Researcher: The target is dynein light chain: MSLRKIIIKHLDMSQEMQKDALDIASQALDKFCIEKHIAAYIKKEFDKKYGPFWHCVVGRNFGSCVTHKANHFIYFYLSQIAILLFKAD

The starting nanobody, numbered sequentially, is: QVQLQESGGGLVQAGGSLRLSCAASGTISNADQFGWYRQAPGKEREFVATITREGITLYADSVKGRFTISRDNAKNTVYLQMNSLKPEDTAVYYCAVSLEDDDDKFYWGQGTQVTVSS

A model of the two together, with the target as the first chain:
Amino acid sequence: MSLRKIIIKHLDMSQEMQKDALDIASQALDKFCIEKHIAAYIKKEFDKKYGPFWHCVVGRNFGSCVTHKANHFIYFYLSQIAILLFKAD
Amino acid sequence: QVQLQESGGGLVQAGGSLRLSCAASGTISNADQFGWYRQAPGKEREFVATITREGITLYADSVKGRFTISRDNAKNTVYLQMNSLKPEDTAVYYCAVSLEDDDDKFYWGQGTQVTVSS
């Protein structure tokens, strides 16, 4: 696991889920280089732990507009990589 | 200009405990994230733990359950409580801090030696 600066941009999520999002995203960045594979790993780990229908977007420069379920949204950076993770329903 | 001063290293027997401290000084009113890294002789520097300004902690798998990172924002100080120490924990431990305004930049301390004998 490498040192990565953590910047949380927008948050509507429990502290426990927040810690898991950061930990799982850090693991994904250690394992994969392709943004699609990073997003898939994070989504799958969250589906496993917190139940299905999570969505994850990973990239360096994107806009987003989503509707999310209360307490099920985080948008953050690890280094310069933006990660959007949420449930819609 | 950020300056970091580690302390608390030393020699300890396996199974023992140590507490490392790192005080940040200089222009640090916007200190954001602290981290601990370690480097054993002949090995690459390895992540140990990090803590954000909000108190969110992450740990390397090798230290989960044994090490605890904490911070005192009033003192601009980060701590690493190391329990159940093993000989493989022997390394120079480095403190790092990032500032709120600096993208992807960490300032590093000089390191403190931790030696765990069997």

Modeller: All structures and binding effects here are computed estimates, with no experimental test behind them.

Researcher: The first step is Gln33Lys in the binder's CDR1. The glutamine lies against target Ile6 and hydrogen-bonds to the backbone of Arg4 and Ile6. Would binding suffer?

Modeller: Yes, predicted binding suffers, so the starting design stays. The variant has no reliable pose. Lysine cannot both donate and accept hydrogen bonds as an amide does, which may make it a poor partner for that backbone.

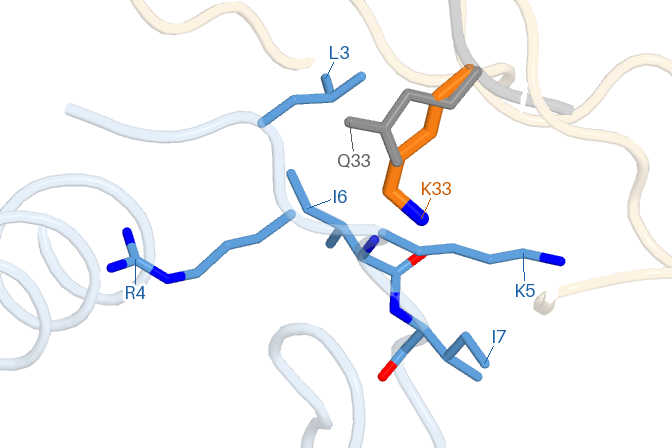
Gln33Lys overlaid on the earlier pose near target Leu3 to Ile7, with the old side chain gray, the new one orange and target residues blue. Only one of the repeated predictions is pictured each time, with dashes for its possible hydrogen bonds; the discussion ignores those that don't recur across predictions.

Researcher: Phe106Thr replaces a CDR3 ring that rests on target Leu3, Arg4 and Lys5. Would this variant outcompete the starting design?

Modeller: Yes, by a wide predicted margin, and it is carried forward. Thr106 hydrogen-bonds to the target's Leu3 backbone, and the pose shifts. Binder Gln33 trades packing against Ile6 for Leu3 and Lys5, and binder Tyr37 reaches Met1, while binder Leu99 and Asp102 lose their backbone bonds to Lys5. The smaller, polar residue probably lets the target's N-terminal stretch settle more comfortably.

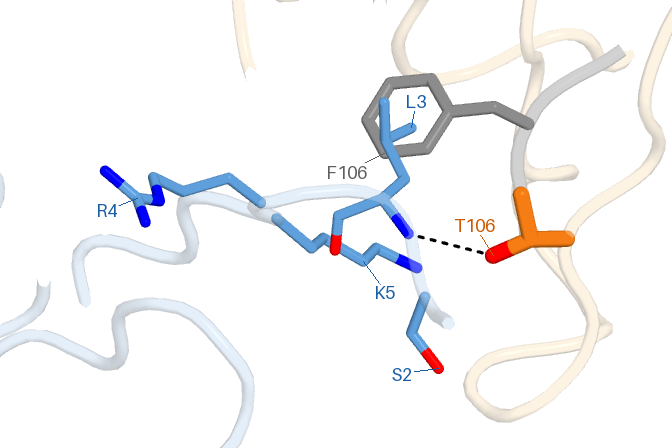
Phe106Thr beside target Ser2, Leu3, Arg4 and Lys5.

Researcher: Gly35 in CDR1 grazes target Leu3, and Ile56 in CDR2 brushes target Ile6, Ile8, Gln18 and Leu22. Is Gly35Ser/Ile56Phe harmful or helpful?

Modeller: Very harmful, the prediction suggests, so neither is kept. No dependable pose emerges. Both mutations add bulk and might crowd the interface, but their effects cannot be separated.

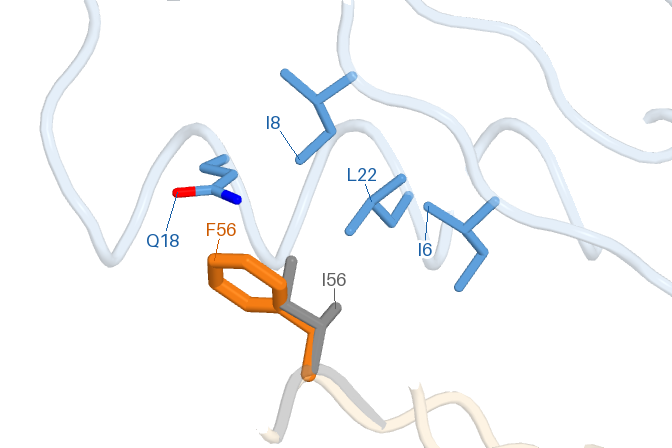
Ile56Phe overlaid on the earlier pose near target Ile6, Ile8, Gln18 and Leu22.

Researcher: In CDR3, Asp103 forms a salt bridge with target Lys5, and Asp104 hydrogen-bonds to target Gln80. What's the verdict on Asp103Glu/Asp104Asn?

Modeller: Neutral. Predicted binding is about unchanged, and the aspartates stay. Both replacements only skim their partners, which suggests that these polar contacts contribute little, perhaps because water competes for them.

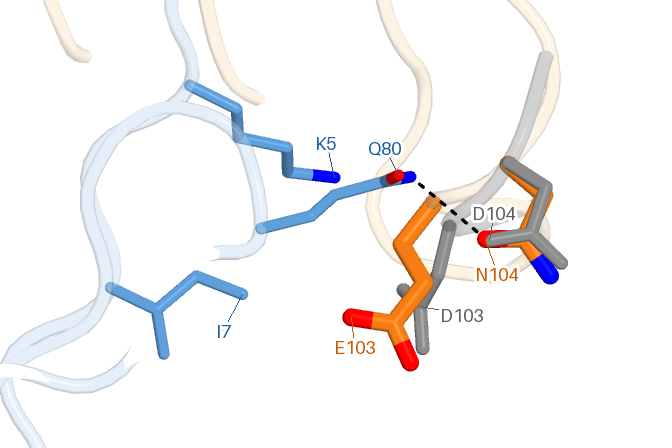
Asp103Glu/Asp104Asn with target Lys5, Ile7 and Gln80.

Researcher: Ser98 in CDR3 has only faint contact with target Leu3 and Lys5. What is the expected outcome of Ser98Ala?

Modeller: Binding is expected to stay about the same, so serine remains. Alanine rests against target Lys5. In this design the hydroxyl makes no bond to the target, so removing it plausibly costs little.

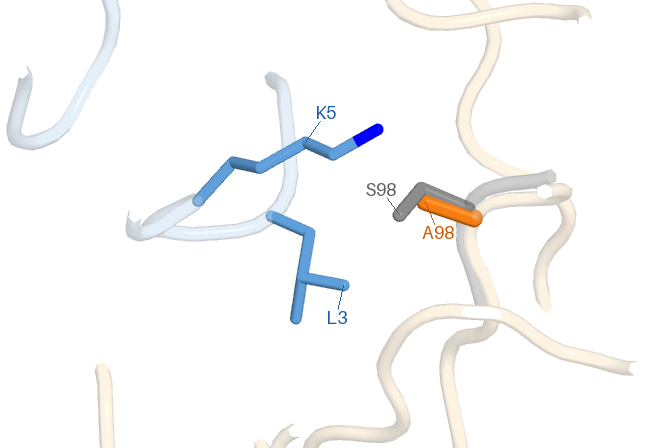
Ser98Ala with target Leu3 and Lys5.

Researcher: Ala96, at the base of CDR3, just reaches target Leu3. Is the Ala96Tyr variant a stronger binder than the best design so far, or a weaker one?

Modeller: A much weaker one, as modelled, and it is dropped. It cannot be placed on the target with confidence. My inference is that this position has no room for a ring.

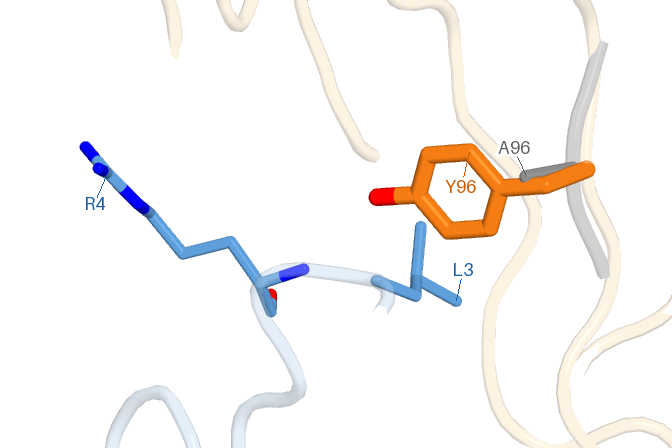
Ala96Tyr overlaid on the earlier pose near target Leu3 and Arg4.

Researcher: Thr52 in CDR2 sits against target Ile6, and Val97 in CDR3 grazes target Leu3. If Thr52Tyr/Val97Tyr were made, would binding suffer?

Modeller: Yes, predicted binding suffers badly, and both are discarded. The pose is too uncertain to read contacts from. Either tyrosine could be too large for the space of a compact, branched residue.

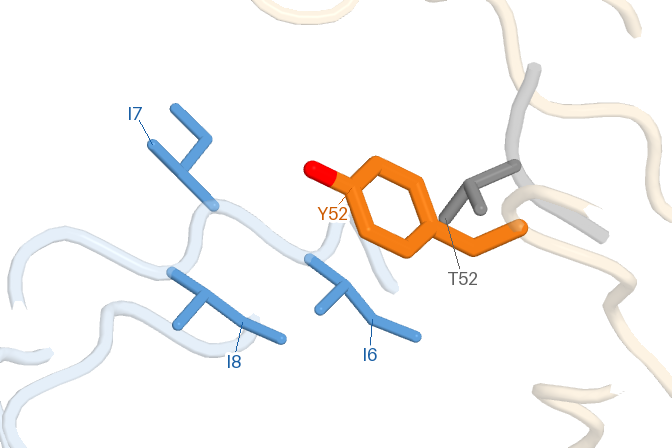
Thr52Tyr with target Ile6, Ile7 and Ile8.

Researcher: Ile56Phe/Asp103Glu pairs two earlier mutations. Binder Ile56 lightly touches target Ile6, Ile8, Gln18 and Leu22, while binder Asp103 has its salt bridge to Lys5. Would this outcompete the best design so far?

Modeller: No, it is predicted to lose and is set aside. Phe56 leans on Gln18 and Leu22 in the target's helix, but Glu103 gives up the salt bridge. That loss is tolerated in Asp103Glu/Asp104Asn, which casts suspicion on the phenylalanine, though neither mutation is tested alone.

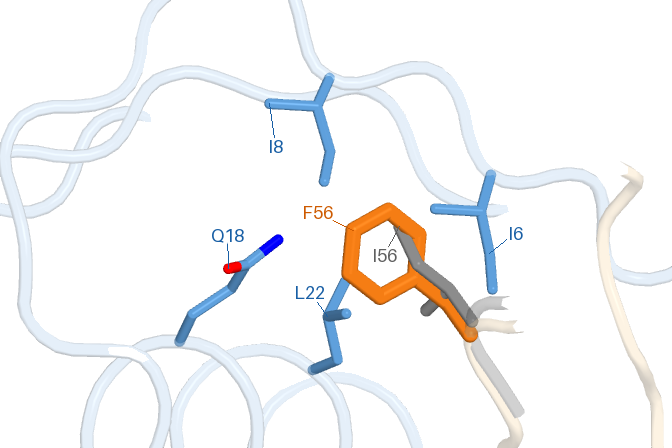
Ile56Phe with target Ile6, Ile8, Gln18 and Leu22.

Researcher: Binder Gln33 now lies against target Leu3 and Lys5 and still bonds to the Arg4 and Ile6 backbone. Leu99 in CDR3 skims target Lys5. Is Gln33Tyr/Leu99Ala harmful or helpful?

Modeller: Severely harmful in the prediction, so both original residues stay. There is no trustworthy pose. Losing the amide's hydrogen bonds is a plausible cause, although shortening Leu99 may contribute.

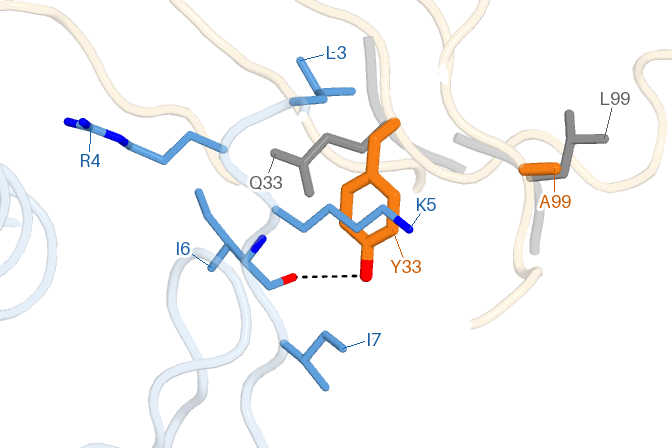
Gln33Tyr/Leu99Ala with target Leu3 to Ile7.

Researcher: Asp32 in CDR1 forms a salt bridge with target Lys5. What's the verdict on Asp32Tyr?

Modeller: Favourable: computed binding improves, making this the best design so far. Tyr32 lies along target Lys5 and hydrogen-bonds to the backbone of Ile6, in a strand. Lysine has a long hydrocarbon stem that suits a ring, and that packing plus the backbone bond apparently outweighs the charge pair.

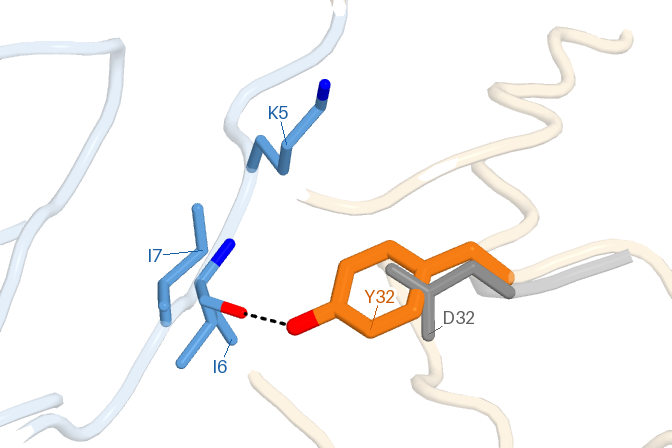
Asp32Tyr with target Lys5, Ile6 and Ile7.

Researcher: Ser98Ala comes up again, in a design where binder Ser98 hydrogen-bonds to target Lys5. What is the expected outcome?

Modeller: Diminished binding is expected, so serine is retained. Alanine only brushes target Leu3. The same mutation probably costs more now because the hydroxyl has a bond to lose.

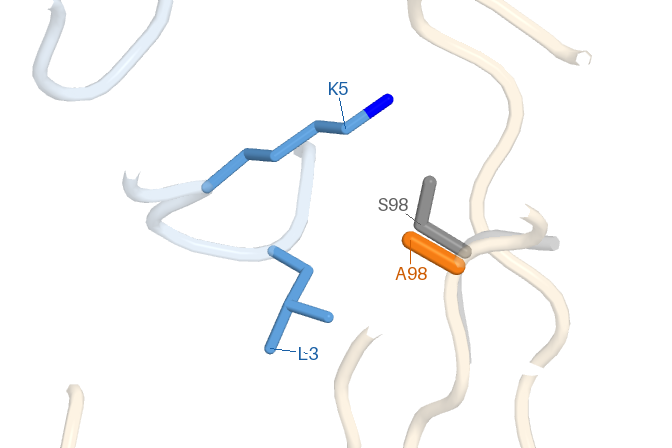
Ser98Ala with target Leu3 and Lys5.

Researcher: Leu58 in CDR2 nestles against target Ile6 and the helix residues Leu22, Asp23 and Ser26. Does Leu58Met make a stronger binder or a weaker one?

Modeller: A far weaker one, by prediction, and leucine stays. Methionine keeps target Ile6, Leu22 and Ser26, losing Asp23 and gaining Leu78. That exchange hardly explains so large a drop, though a flexible chain may fit less snugly than a branched one.

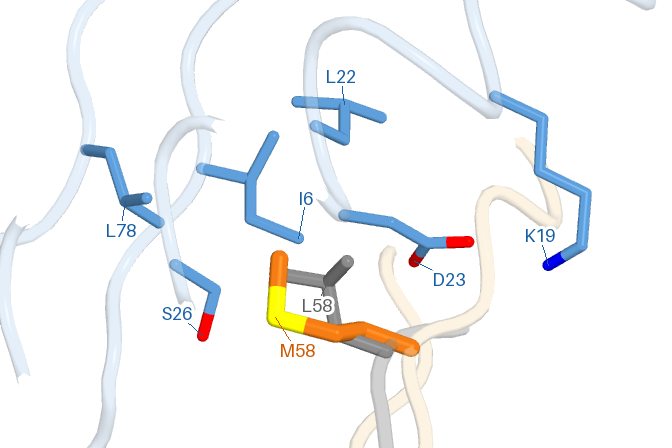
Leu58Met with target Ile6, Lys19, Leu22, Asp23, Ser26 and Leu78.

Researcher: Gln33Glu changes the binder amide that contacts target Leu3 and Lys5 and bonds to the Arg4 and Ile6 backbone. Would binding suffer?

Modeller: Yes, modelled binding falls sharply, and the mutation is rejected. No convincing pose appears. Glutamate has nearly the same shape but carries a charge and lacks a hydrogen-bond donor. Together with the lysine and tyrosine results, this suggests that the neutral amide itself matters.

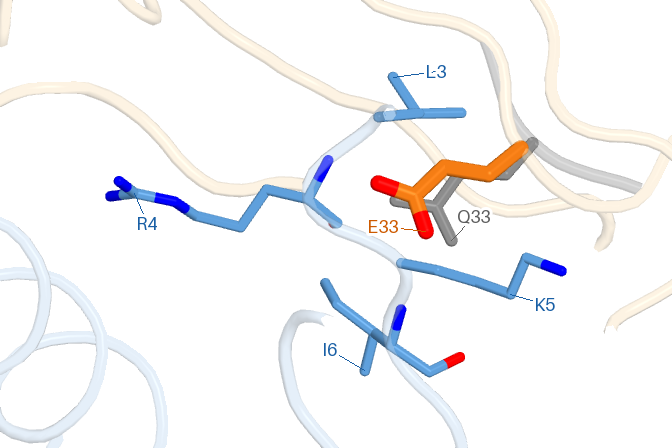
Gln33Glu overlaid on the earlier pose near target Leu3, Arg4, Lys5 and Ile6.

Researcher: In CDR3, Asp101 grazes target Lys5 and Ile7, while Lys105 has no consistent target contact. Would Asp101Glu/Lys105Arg outcompete the best design so far?

Modeller: Yes, it is predicted to, and both mutations are carried forward. Glu101 rests on target Ile7 and bonds to Lys5 through its own backbone, while Arg105 still has no lasting contact. Glutamate's extra reach may help, but an indirect effect of the arginine cannot be excluded.

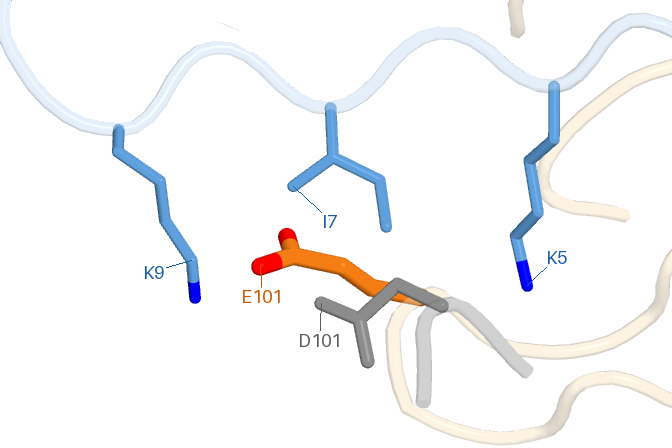
Asp101Glu with target Lys5, Ile7 and Lys9.

Researcher: Binder Thr52 still sits against target Ile6. Is Thr52Asp harmful or helpful?

Modeller: Strongly harmful, as computed, so threonine stays. Asp52 makes no stable target contact. In the binder's framework, Arg45 also loses target Met1, and Trp108 loses target Met1 and Ser2. A charge beside the hydrophobic Ile6 probably unsettles the wider fit.

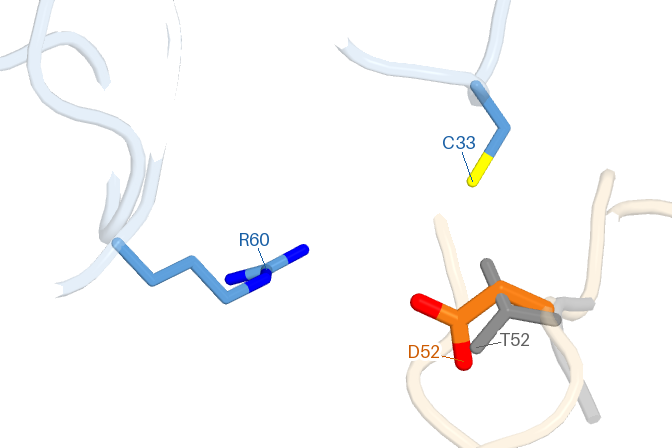
Thr52Asp, with the old binder overlaid on the new pose and target Cys33 and Arg60 drawn.

Researcher: Binder Ser98 now presses against target Lys5 as well as hydrogen-bonding to it. What's the verdict on Ser98Gln?

Modeller: Unfavourable, with weaker predicted binding, so it is not kept. Gln98 contacts target Leu3 and Lys5 without the hydrogen bond. Binder Leu58 gains contact with Arg4 and binder Asp104 a salt bridge to Lys5, but binder Thr106 and Trp108 lose their packing against Leu3 and Ser2, respectively. The longer side chain may displace the target's N-terminus.

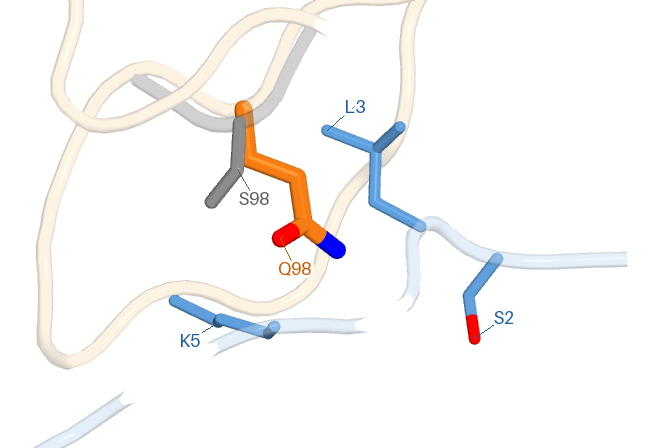
Ser98Gln with target Ser2, Leu3 and Lys5.

Researcher: Ser98Asp/Glu101Leu replaces that same serine, along with the glutamate that touches target Ile7 and makes a backbone bond to Lys5. What is the expected outcome?

Modeller: Greatly diminished binding is expected, and the pair is dropped. Asp98 contacts target Leu3 and forms a salt bridge with Lys5, and Leu101 preserves the glutamate's contacts. However, binder Thr106 loses both its bond and its packing with Leu3, binder Trp108 loses Ser2, and binder Asp61 comes close to target Asp30. Those losses and the charge repulsion plausibly outweigh the salt bridge, though neither mutation can be blamed alone.

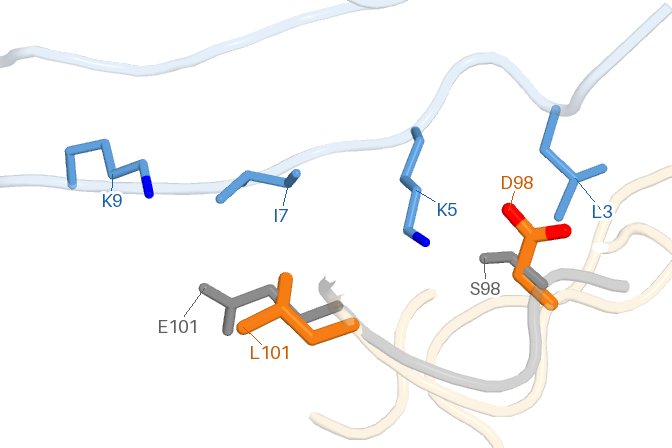
Ser98Asp/Glu101Leu with target Leu3, Lys5, Ile7 and Lys9.

Researcher: Binder Thr106 lies against target Leu3 and hydrogen-bonds to its backbone. Does Thr106Ile give a stronger binder or a weaker one?

Modeller: A weaker one in the prediction, so threonine remains. Isoleucine still touches target Leu3 but cannot make the bond, and binder Trp108 loses Ser2. Since phenylalanine also fares worse here, the hydroxyl seems to matter.

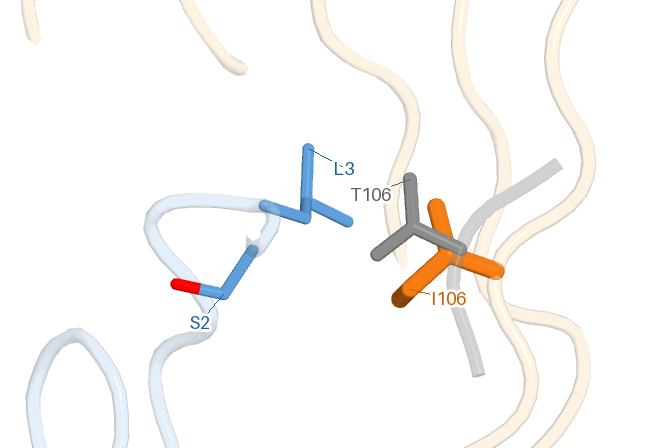
Thr106Ile with target Ser2 and Leu3.

Researcher: Which design is best overall?

Modeller: The one carrying Asp32Tyr/Asp101Glu/Lys105Arg/Phe106Thr. It is predicted to bind far better than the start, with a confidently modelled interface. Its sequence is: QVQLQESGGGLVQAGGSLRLSCAASGTISNAYQFGWYRQAPGKEREFVATITREGITLYADSVKGRFTISRDNAKNTVYLQMNSLKPEDTAVYYCAVSLEEDDDRTYWGQGTQVTVSS

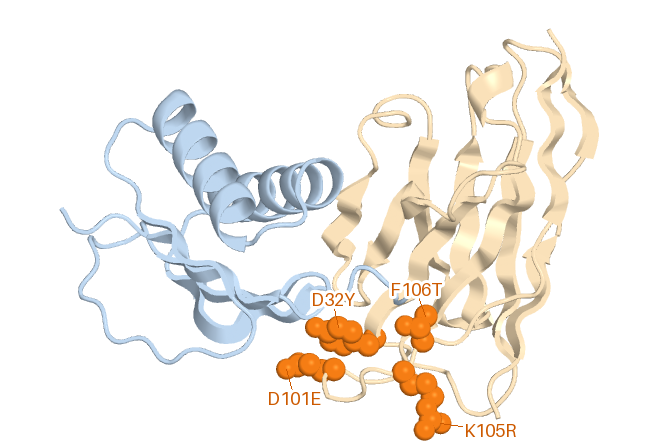
The whole final complex, with the target pale blue, the binder pale orange and the side chains that differ from the start as orange spheres.

Researcher: What does this target want from a binder?

Modeller: The predictions favour a grip on the target's N-terminal stretch, Met1 to Ile7, especially through hydrogen bonds to its backbone. On the binder, that means a neutral amide at 33, a small hydroxyl residue at 106 and tyrosine at 32. Framework Tyr37 adds backbone bonds to target Ser2 and Arg4, with packing from binder Arg45, Phe47 and Trp108, although these framework positions are never varied.

Around target Lys5, they favour the Tyr32 ring, a serine at 98 and the CDR3 backbone at 100, 101 and 103. Binder Glu101, introduced together with Arg105, also reaches target Ile7. In CDR2, compact, uncharged Thr52 suits target Ile6, and branched Leu58 spans Ile6 and the helix.

The predictions argue against charge at binder positions 33 and 52, hydrophobic replacements at 106, methionine at 58 and extra bulk at 96 or 98. Larger residues at 35, 52, 56 and 97 are suspect too, on evidence from paired mutations. A new salt bridge to target Lys5 appears to be a poor trade if it loosens the hold on the N-terminus.